# Fitting a nanobody to an Lrp family regulator

A phenylalanine stands out from a helix of the target, a DNA-binding Lrp family transcriptional regulator from Phyllobacterium. Beside it, a loop bearing a glutamate leads into a strand. Our binder, a 122-residue nanobody, is modeled across this surface.

Target sequence: MKPVFLQLQCAPGKTYEVAKTLFEREIVSELYSTSGEFDLLAKIYIPEDQDIGKFININVLDIAGIARSLTTLTFTAF

Starting nanobody: QVQLVESGGGSVQAGGSLRLSCAASGSISSGSDMGWYRQAPGKQRELVAAITGNGFAFYADFVKGRFTISRDNAKNTVYLQMNSLKPEDTAVYYCKAKDFEGSETFSPATYWGQGTQVTVSS

The predicted pose of the binder on its target:
Amino acid sequence: MKPVFLQLQCAPGKTYEVAKTLFEREIVSELYSTSGEFDLLAKIYIPEDQDIGKFININVLDIAGIARSLTTLTFTAF
Amino acid sequence: QVQLVESGGGSVQAGGSLRLSCAASGSISSGSDMGWYRQAPGKQRELVAAITGNGFAFYADFVKGRFTISRDNAKNTVYLQMNSLKPEDTAVYYCKAKDFEGSETFSPATYWGQGTQVTVSS
Repeated sequence: MKPVFLQLQCAPGKTYEVAKTLFEREIVSELYSTSGEFDLLAKIYIPEDQDIGKFININVLDIAGIARSLTTLTFTAF
Repeated sequence: QVQLVESGGGSVQAGGSLRLSCAASGSISSGSDMGWYRQAPGKQRELVAAITGNGFAFYADFVKGRFTISRDNAKNTVYLQMNSLKPEDTAVYYCKAKDFEGSETFSPATYWGQGTQVTVSS
């Protein structure tokens, strides 16, 4: 599994529903509600045998209530 | 090998309370998701409550407000405080853990407990 960080901006009133749907995809290890431009910060795990962009497009971006997303890839933990 | 051991089940009158515990033996990461599922006779296993590695909790609609999930990462233990119990809460309650760390495969490691019986009489 390879971790990525995902920030989501959600439609008004939809943040918990988006978070729950994302969790039910069984890929979330950490989840934060955040202030500012984004509503959620998630640490998600992507199978090693999958393309990151395709995985996110299929498993995250189809969730109703997401207005914007920002993906941050990780390479090395310090 | 991780093993999950549930405890705290039993029989209680309607309106009563129980606290379930699930301890993970072996190496499980602090980033693991943990939760409780239940299965009544003749029904499918259903989510009751779950909690992320950092403590974000989710509840099924039918239990929100009566049950509280919490975790103690130092003990690798998840708890379910069950208040205002009803006869329809009667089921076997199973602990689940999903460990994303320490896996080099495309799937996270999933562990299930053997279950603890909860019986609520009217």

Every structure and binding change here comes from computation, with nothing measured. Numbering runs sequentially along each chain and follows no antibody scheme.

The phenylalanine is target F23, initially surrounded by binder D33, A50, T52 and F58. Binder N54 meets the strand, while K96 and K98 pair with the glutamate, target E26. Each trial alters the parent sequence, meaning the best design up to that point. Substitutions carry forward only where stated.

## The aromatic contacts and their neighbors

Trial 1 makes three substitutions: F to Y at position 58, F to L at 100 and S to G at 107. The modeled complex suggests that they loosen binding. In CDR2, Y58 gains a hydrogen bond to target E24 but leaves Y16, A19 and L31, which the phenylalanine covered. In CDR3, the smaller L100 no longer reaches target E26, and G107 gives up a faint touch on M1. Lost packing may outweigh the new bond.

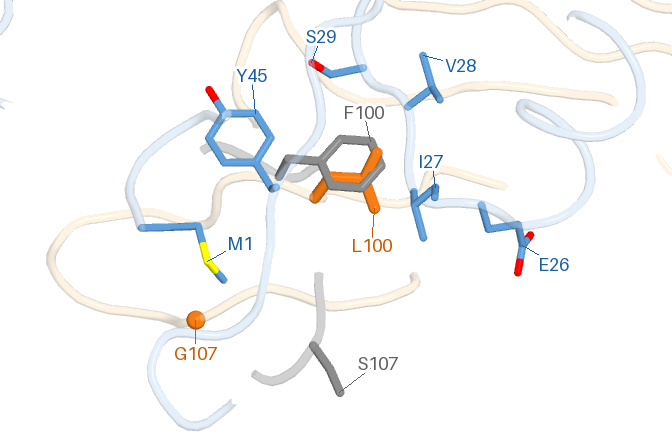
F to L at 100 and S to G at 107 near target M1, E26 and Y45, with old side chains gray, new ones orange and target residues blue. Here and below, any dashes link polar atoms that lie close in one sampled model; the discussion ignores those that don't recur across predictions.

Trial 2 changes G to Q at position 31 and N to F at 54. Predicted binding drops sharply. The variant cannot be placed reliably, so only the old contacts can guide us. Binder G31 merely grazed target S29, whereas N54 lay against E30 and Y32 and hydrogen-bonded to the L31 backbone. A phenyl ring cannot make that bond, which is one possible cause.

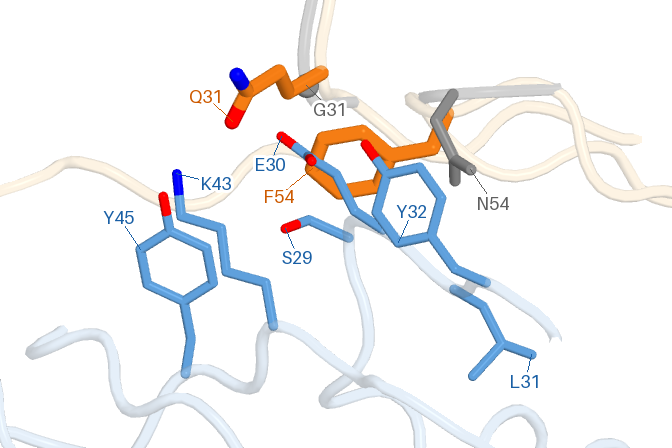
N to F at 54 and G to Q at 31, laid onto the parent's pose near target S29, E30, L31 and Y32.

Trial 3 changes F to I at position 100 and S to G at 103. The predicted grip is much looser, with no dependable pose. Binder F100 spanned target E26 through S29 and Y45, a broad patch that a short, branched side chain may cover poorly. Binder S103 had no lasting contact, though glycine could make CDR3 floppier.

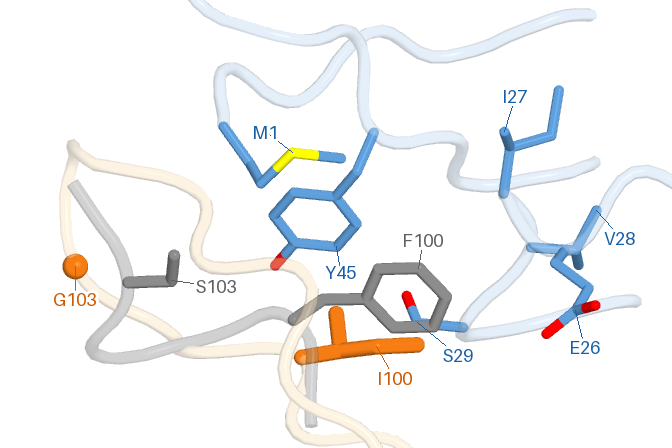
F to I at 100 and S to G at 103, laid onto the parent's pose near target E26, S29 and Y45.

Trial 4 combines D to Y at position 33, F to P at 56 and F to M at 100. Expected affinity trails the parent's by far, and the docking is uncertain. Tyrosine adds bulk beside target F23, proline removes the ring that touched target L31, and methionine replaces another ring with a flexible chain. Any of these could be responsible.

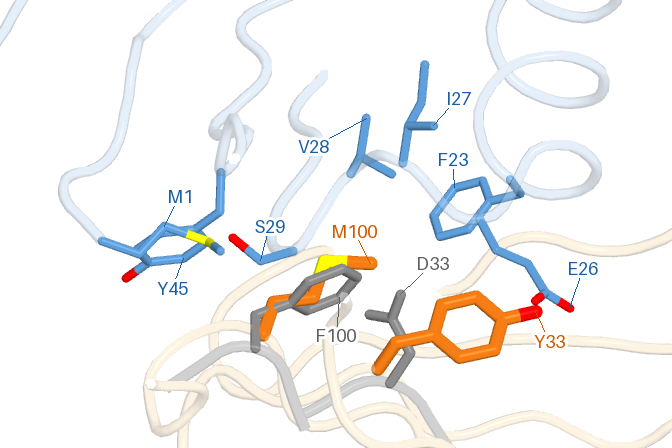
F to M at 100 and D to Y at 33, with target F23, E26, S29 and Y45.

Trial 5 changes F to W at position 58 and T to V at 105. The model suggests much weaker binding and settles on no arrangement. Tryptophan may be too large for the place F58 occupied between the target helix and L31. Binder T105 bonded to target M1 through its backbone, which valine in principle could also do.

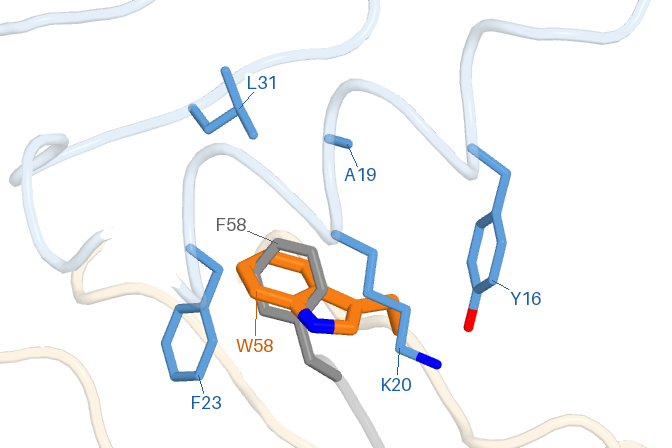
F to W at 58, with target Y16, A19, K20, F23 and L31.

Trial 6 changes K to P at position 98 and S to W at 107. Predicted binding falls steeply, leaving no trustworthy pose. Proline removes a salt bridge to target E26 and constrains the CDR3 backbone, while tryptophan puts a large ring where serine just brushed target M1. Their effects cannot be separated.

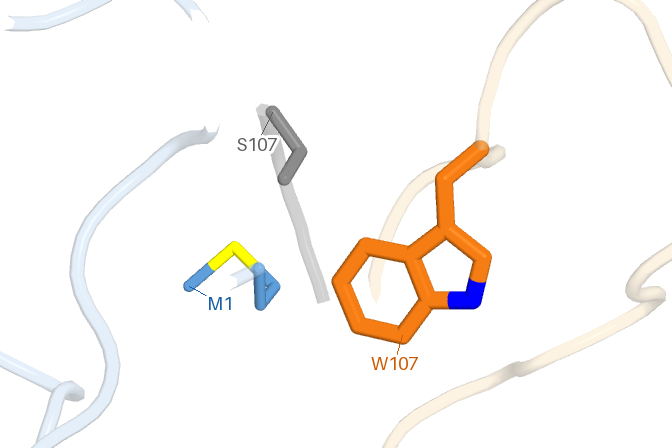
S to W at 107, laid onto the parent's pose near target M1.

## Along the target's strand

Trial 7 changes G to D at position 31, K to R at 98 and T to S at 105. The modeled grip is looser than before. In CDR1, D31 hydrogen-bonds to target S29 and Y45 and forms a salt bridge with K43, but it also sits near the negative E30. Binder R98 keeps the E26 salt bridge and adds a bond to the F23 backbone, while S105 loses the backbone bond to M1. That loss or the charge repulsion may cancel the gains.

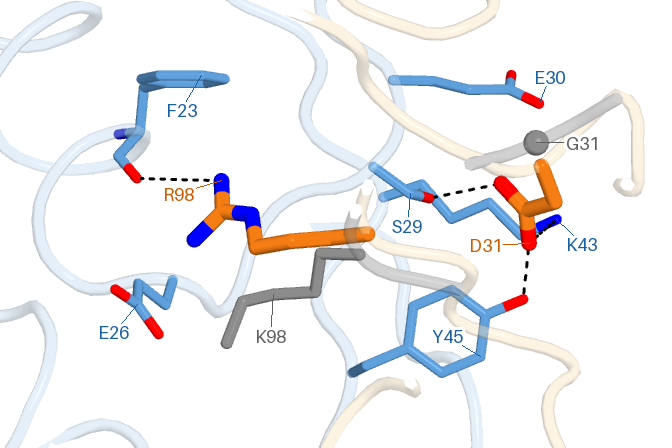
G to D at 31 and K to R at 98, with target F23, E26, E30, K43 and Y45.

Trial 8 changes D to Q at position 33 and E to R at 104. Predicted affinity far exceeds the parent's, and this variant becomes the parent sequence. Where D33 only touched target F23, Q33 also touches V28 and hydrogen-bonds to the backbone of both. Binder R104 gains a backbone bond to target M1, and T105 gains one to E48. Both substitutions remove negative charge facing an acidic site, which plausibly helps, but neither earns the credit alone.

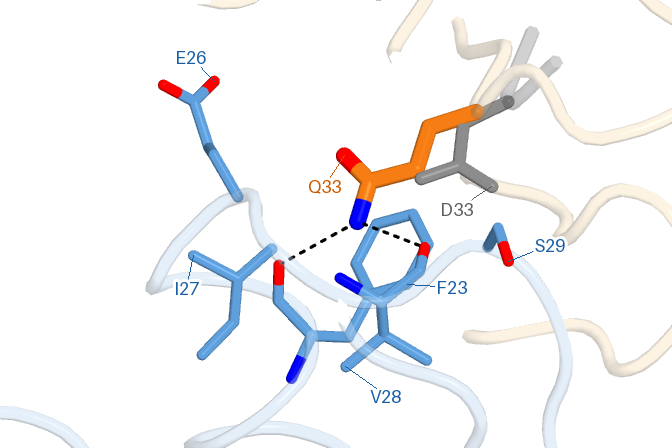
D to Q at 33, with target F23, E26, I27, V28 and S29.

Trial 9 changes only N to A at position 54. The model suggests a large loss of binding and cannot position the nanobody with confidence. As a lone substitution, it shows that the prediction depends on this asparagine. Alanine probably fails because it cannot bond through its side chain to the target L31 backbone, a limitation shared by the phenylalanine in trial 2.

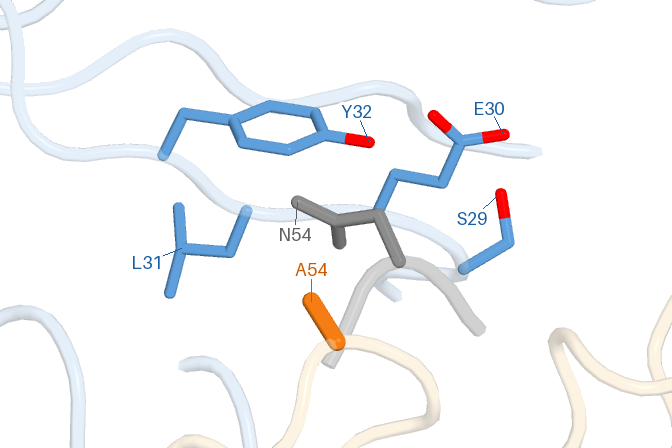
N to A at 54, with target S29, E30, L31 and Y32.

Trial 10 changes G to Q at position 31, G to S at 53 and T to D at 105. Predicted binding goes up, and all three enter the parent sequence. Binder Q31 hydrogen-bonds to target S29, E30 and K43 and leans on Y45. A neutral amide can serve both charged neighbors, unlike the aspartate in trial 7, and its presence here points toward F54 as the trouble in trial 2. Binder S53 keeps the backbone pairing with target S29 and adds a side-chain bond to that backbone. D105 and R104 lose their target contacts, so the benefit probably arises along the strand.

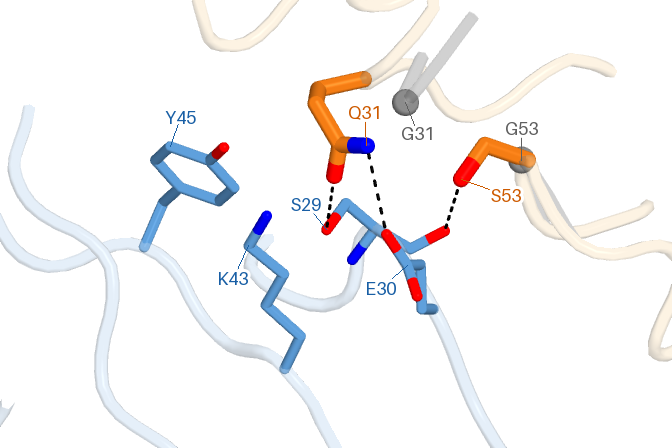
G to Q at 31 and G to S at 53, with target S29, E30, K43 and Y45.

Trial 11 changes Q to I at position 31 and P to L at 108. The computed grip is looser than the parent's. Isoleucine cannot maintain the glutamine's hydrogen bonds and makes no stable contact, while L108 loses the proline's touch on target M1. New packing by binder S32 and F106 apparently does not compensate.

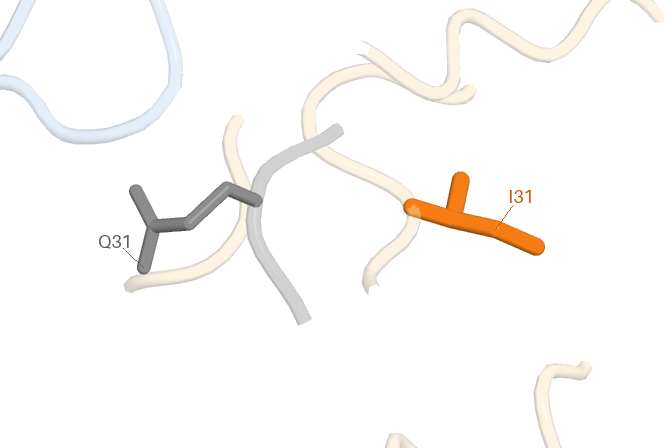
Q to I at 31, with the old binder laid onto the new pose and no target residue close enough to draw.

## Around target F23 and E26

Trial 12 changes Q to S at position 33, F to R at 56 and E to M at 101. Expected affinity falls far short of the parent's. Binder S33 touches only target F23, without the glutamine's backbone bonds, and M101 stays against target Y45 but cannot keep the hydrogen bond. R56 still meets target L31 and adds a bond to the target's own S33, and binder D61 gains a salt bridge with K20. With gains and losses mixed, the contacts identify no single cause.

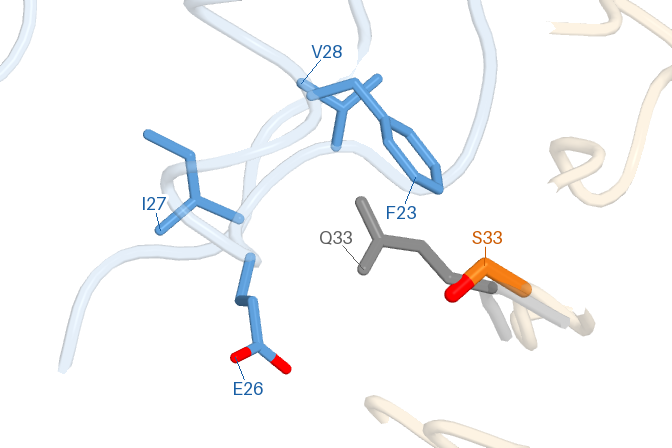
Q to S at 33, with target F23, E26, I27 and V28.

Trial 13 changes S to R at position 53 and K to G at 96. The model suggests far weaker binding and offers no reliable complex. Arginine brings a long chain to the close backbone pairing with target S29, while glycine deletes a salt bridge to E26. Either could unsettle the interface.

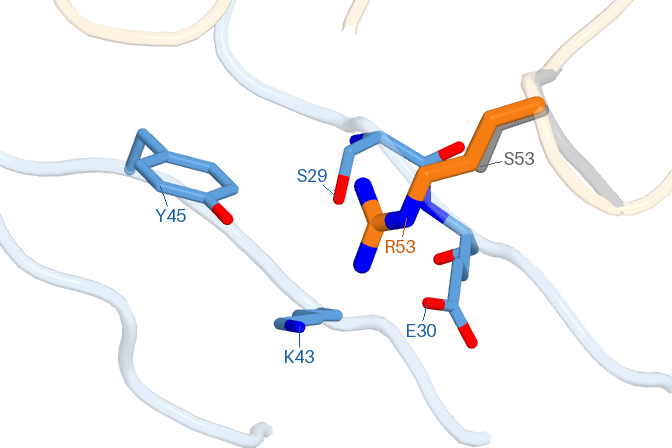
S to R at 53, laid onto the parent's pose near target S29, E30, K43 and Y45.

Trial 14 changes Q to I at position 33, K to L at 96 and F to L at 106. Predicted binding drops heavily, and the pose is unresolved. The first two substitutions put hydrocarbon where polar groups met the target's F23 and V28 backbone and its E26 charge. Binder F106 had bonded to target M1 through its backbone. Losing K96 is shared with trial 13, making it a suspect.

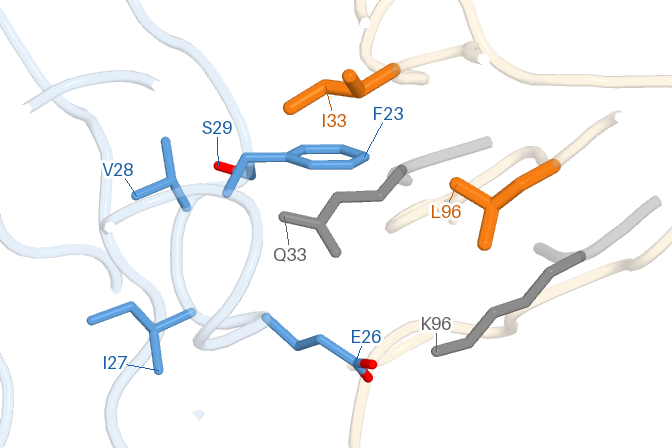
Q to I at 33 and K to L at 96, with target F23, E26, V28 and S29.

Trial 15 changes F to W at position 58, F to M at 100 and F to N at 106. The modeled grip is much looser. Despite its size, W58 loses target A19 and L31. M100 loses target V28, and N106 trades the M1 backbone bond for a glancing contact with P47. Binder Y59 and E101 also lose hydrogen bonds, suggesting a poorer fit across the site.

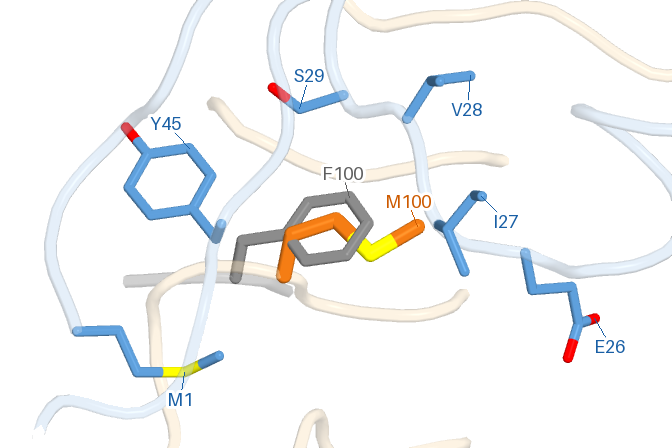
F to M at 100, with target E26, I27, V28, S29 and Y45.

Trial 16 changes only Q to T at position 33. Predicted affinity exceeds the parent's, and threonine joins the parent sequence. T33 rests against target F23 and S29 without the glutamine's backbone bonds, so those bonds are dispensable in the model. Framework residue D61 also gains a salt bridge with target K20, though that appeared in trial 12 too. A compact polar side chain with a methyl group may simply fit better, but the contacts do not settle why.

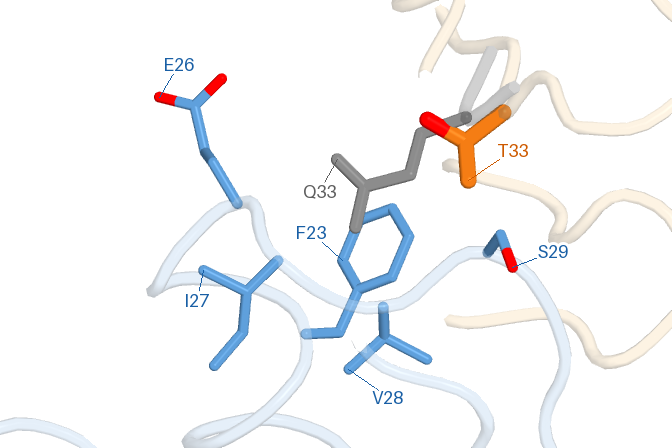
Q to T at 33, with target F23, E26, V28 and S29.

## The CDR2 turn and CDR3

Trial 17 changes S to R at position 53 and S to D at 107. The modeled complex suggests looser binding. R53 keeps the backbone pairing with target S29 and touches E30, but loses serine's additional bond. D107, like its predecessor, only skims target M1. Since R53 can be accommodated here, the larger drop in trial 13 probably involved the loss of K96.

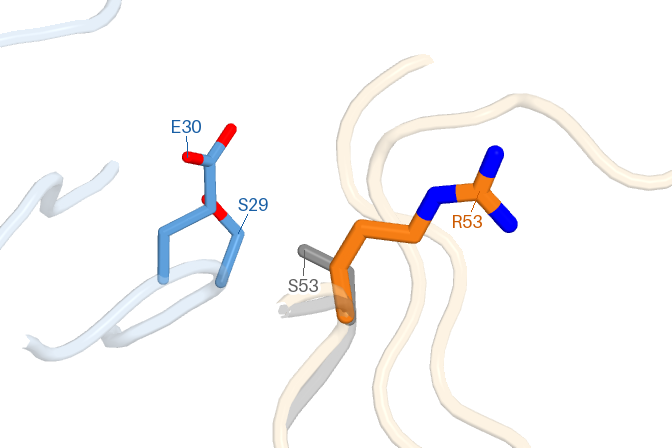
S to R at 53, with target S29 and E30.

Trial 18 changes N to M at position 54, F to W at 100 and F to N at 106. Predicted binding goes down sharply, with no convincing pose. Methionine lacks the amide that bonded to the target L31 backbone, consistent with the other replacements at 54. Tryptophan may also crowd the patch beside target Y45, while F106 had little contact to lose.

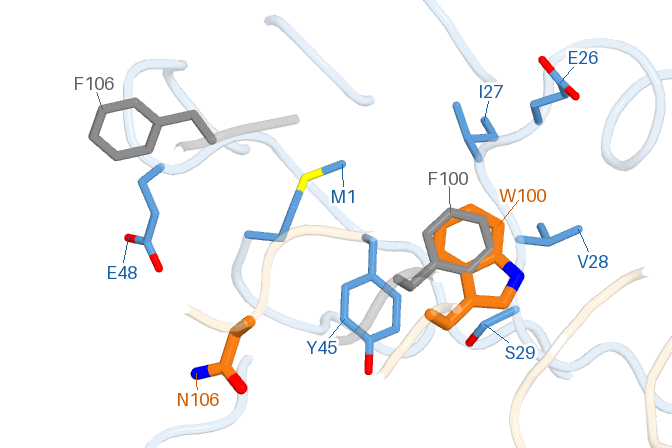
F to W at 100 and F to N at 106, with target M1, E26, S29 and Y45.

## The whole interface

The best design is the variant from trial 16, with a confidently modeled interface and much stronger predicted binding than the start. It carries G to Q at 31, D to T at 33, G to S at 53, E to R at 104 and T to D at 105.

Final nanobody: QVQLVESGGGSVQAGGSLRLSCAASGSISSQSTMGWYRQAPGKQRELVAAITSNGFAFYADFVKGRFTISRDNAKNTVYLQMNSLKPEDTAVYYCKAKDFEGSRDFSPATYWGQGTQVTVSS

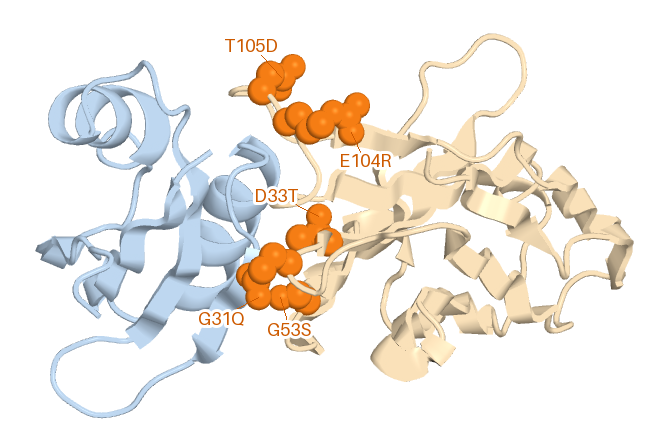
The final complex, with the target pale blue, the binder pale orange and the side chains that differ from the start as orange spheres.

The predictions favor neutral, polar side chains along the target's strand: glutamine at binder 31 between target E30 and K43, serine at 53 against S29, and asparagine at 54 for the L31 backbone. Beside target F23, they favor threonine at 33. The evidence is clearest for 33 and 54, where single substitutions were tested.

They also favor keeping phenylalanine at 58 against the helix and at 100 between the loop and Y45, along with lysines at 96 and 98 facing E26, although these were only ever changed in combination. Positions 104 and 105 end with no stable contact and offer little guidance. The modeled results argue against an acidic or greasy residue at 31, a nonpolar one at 54, resized replacements for the two phenylalanines, and any loss of positive charge opposite target E26.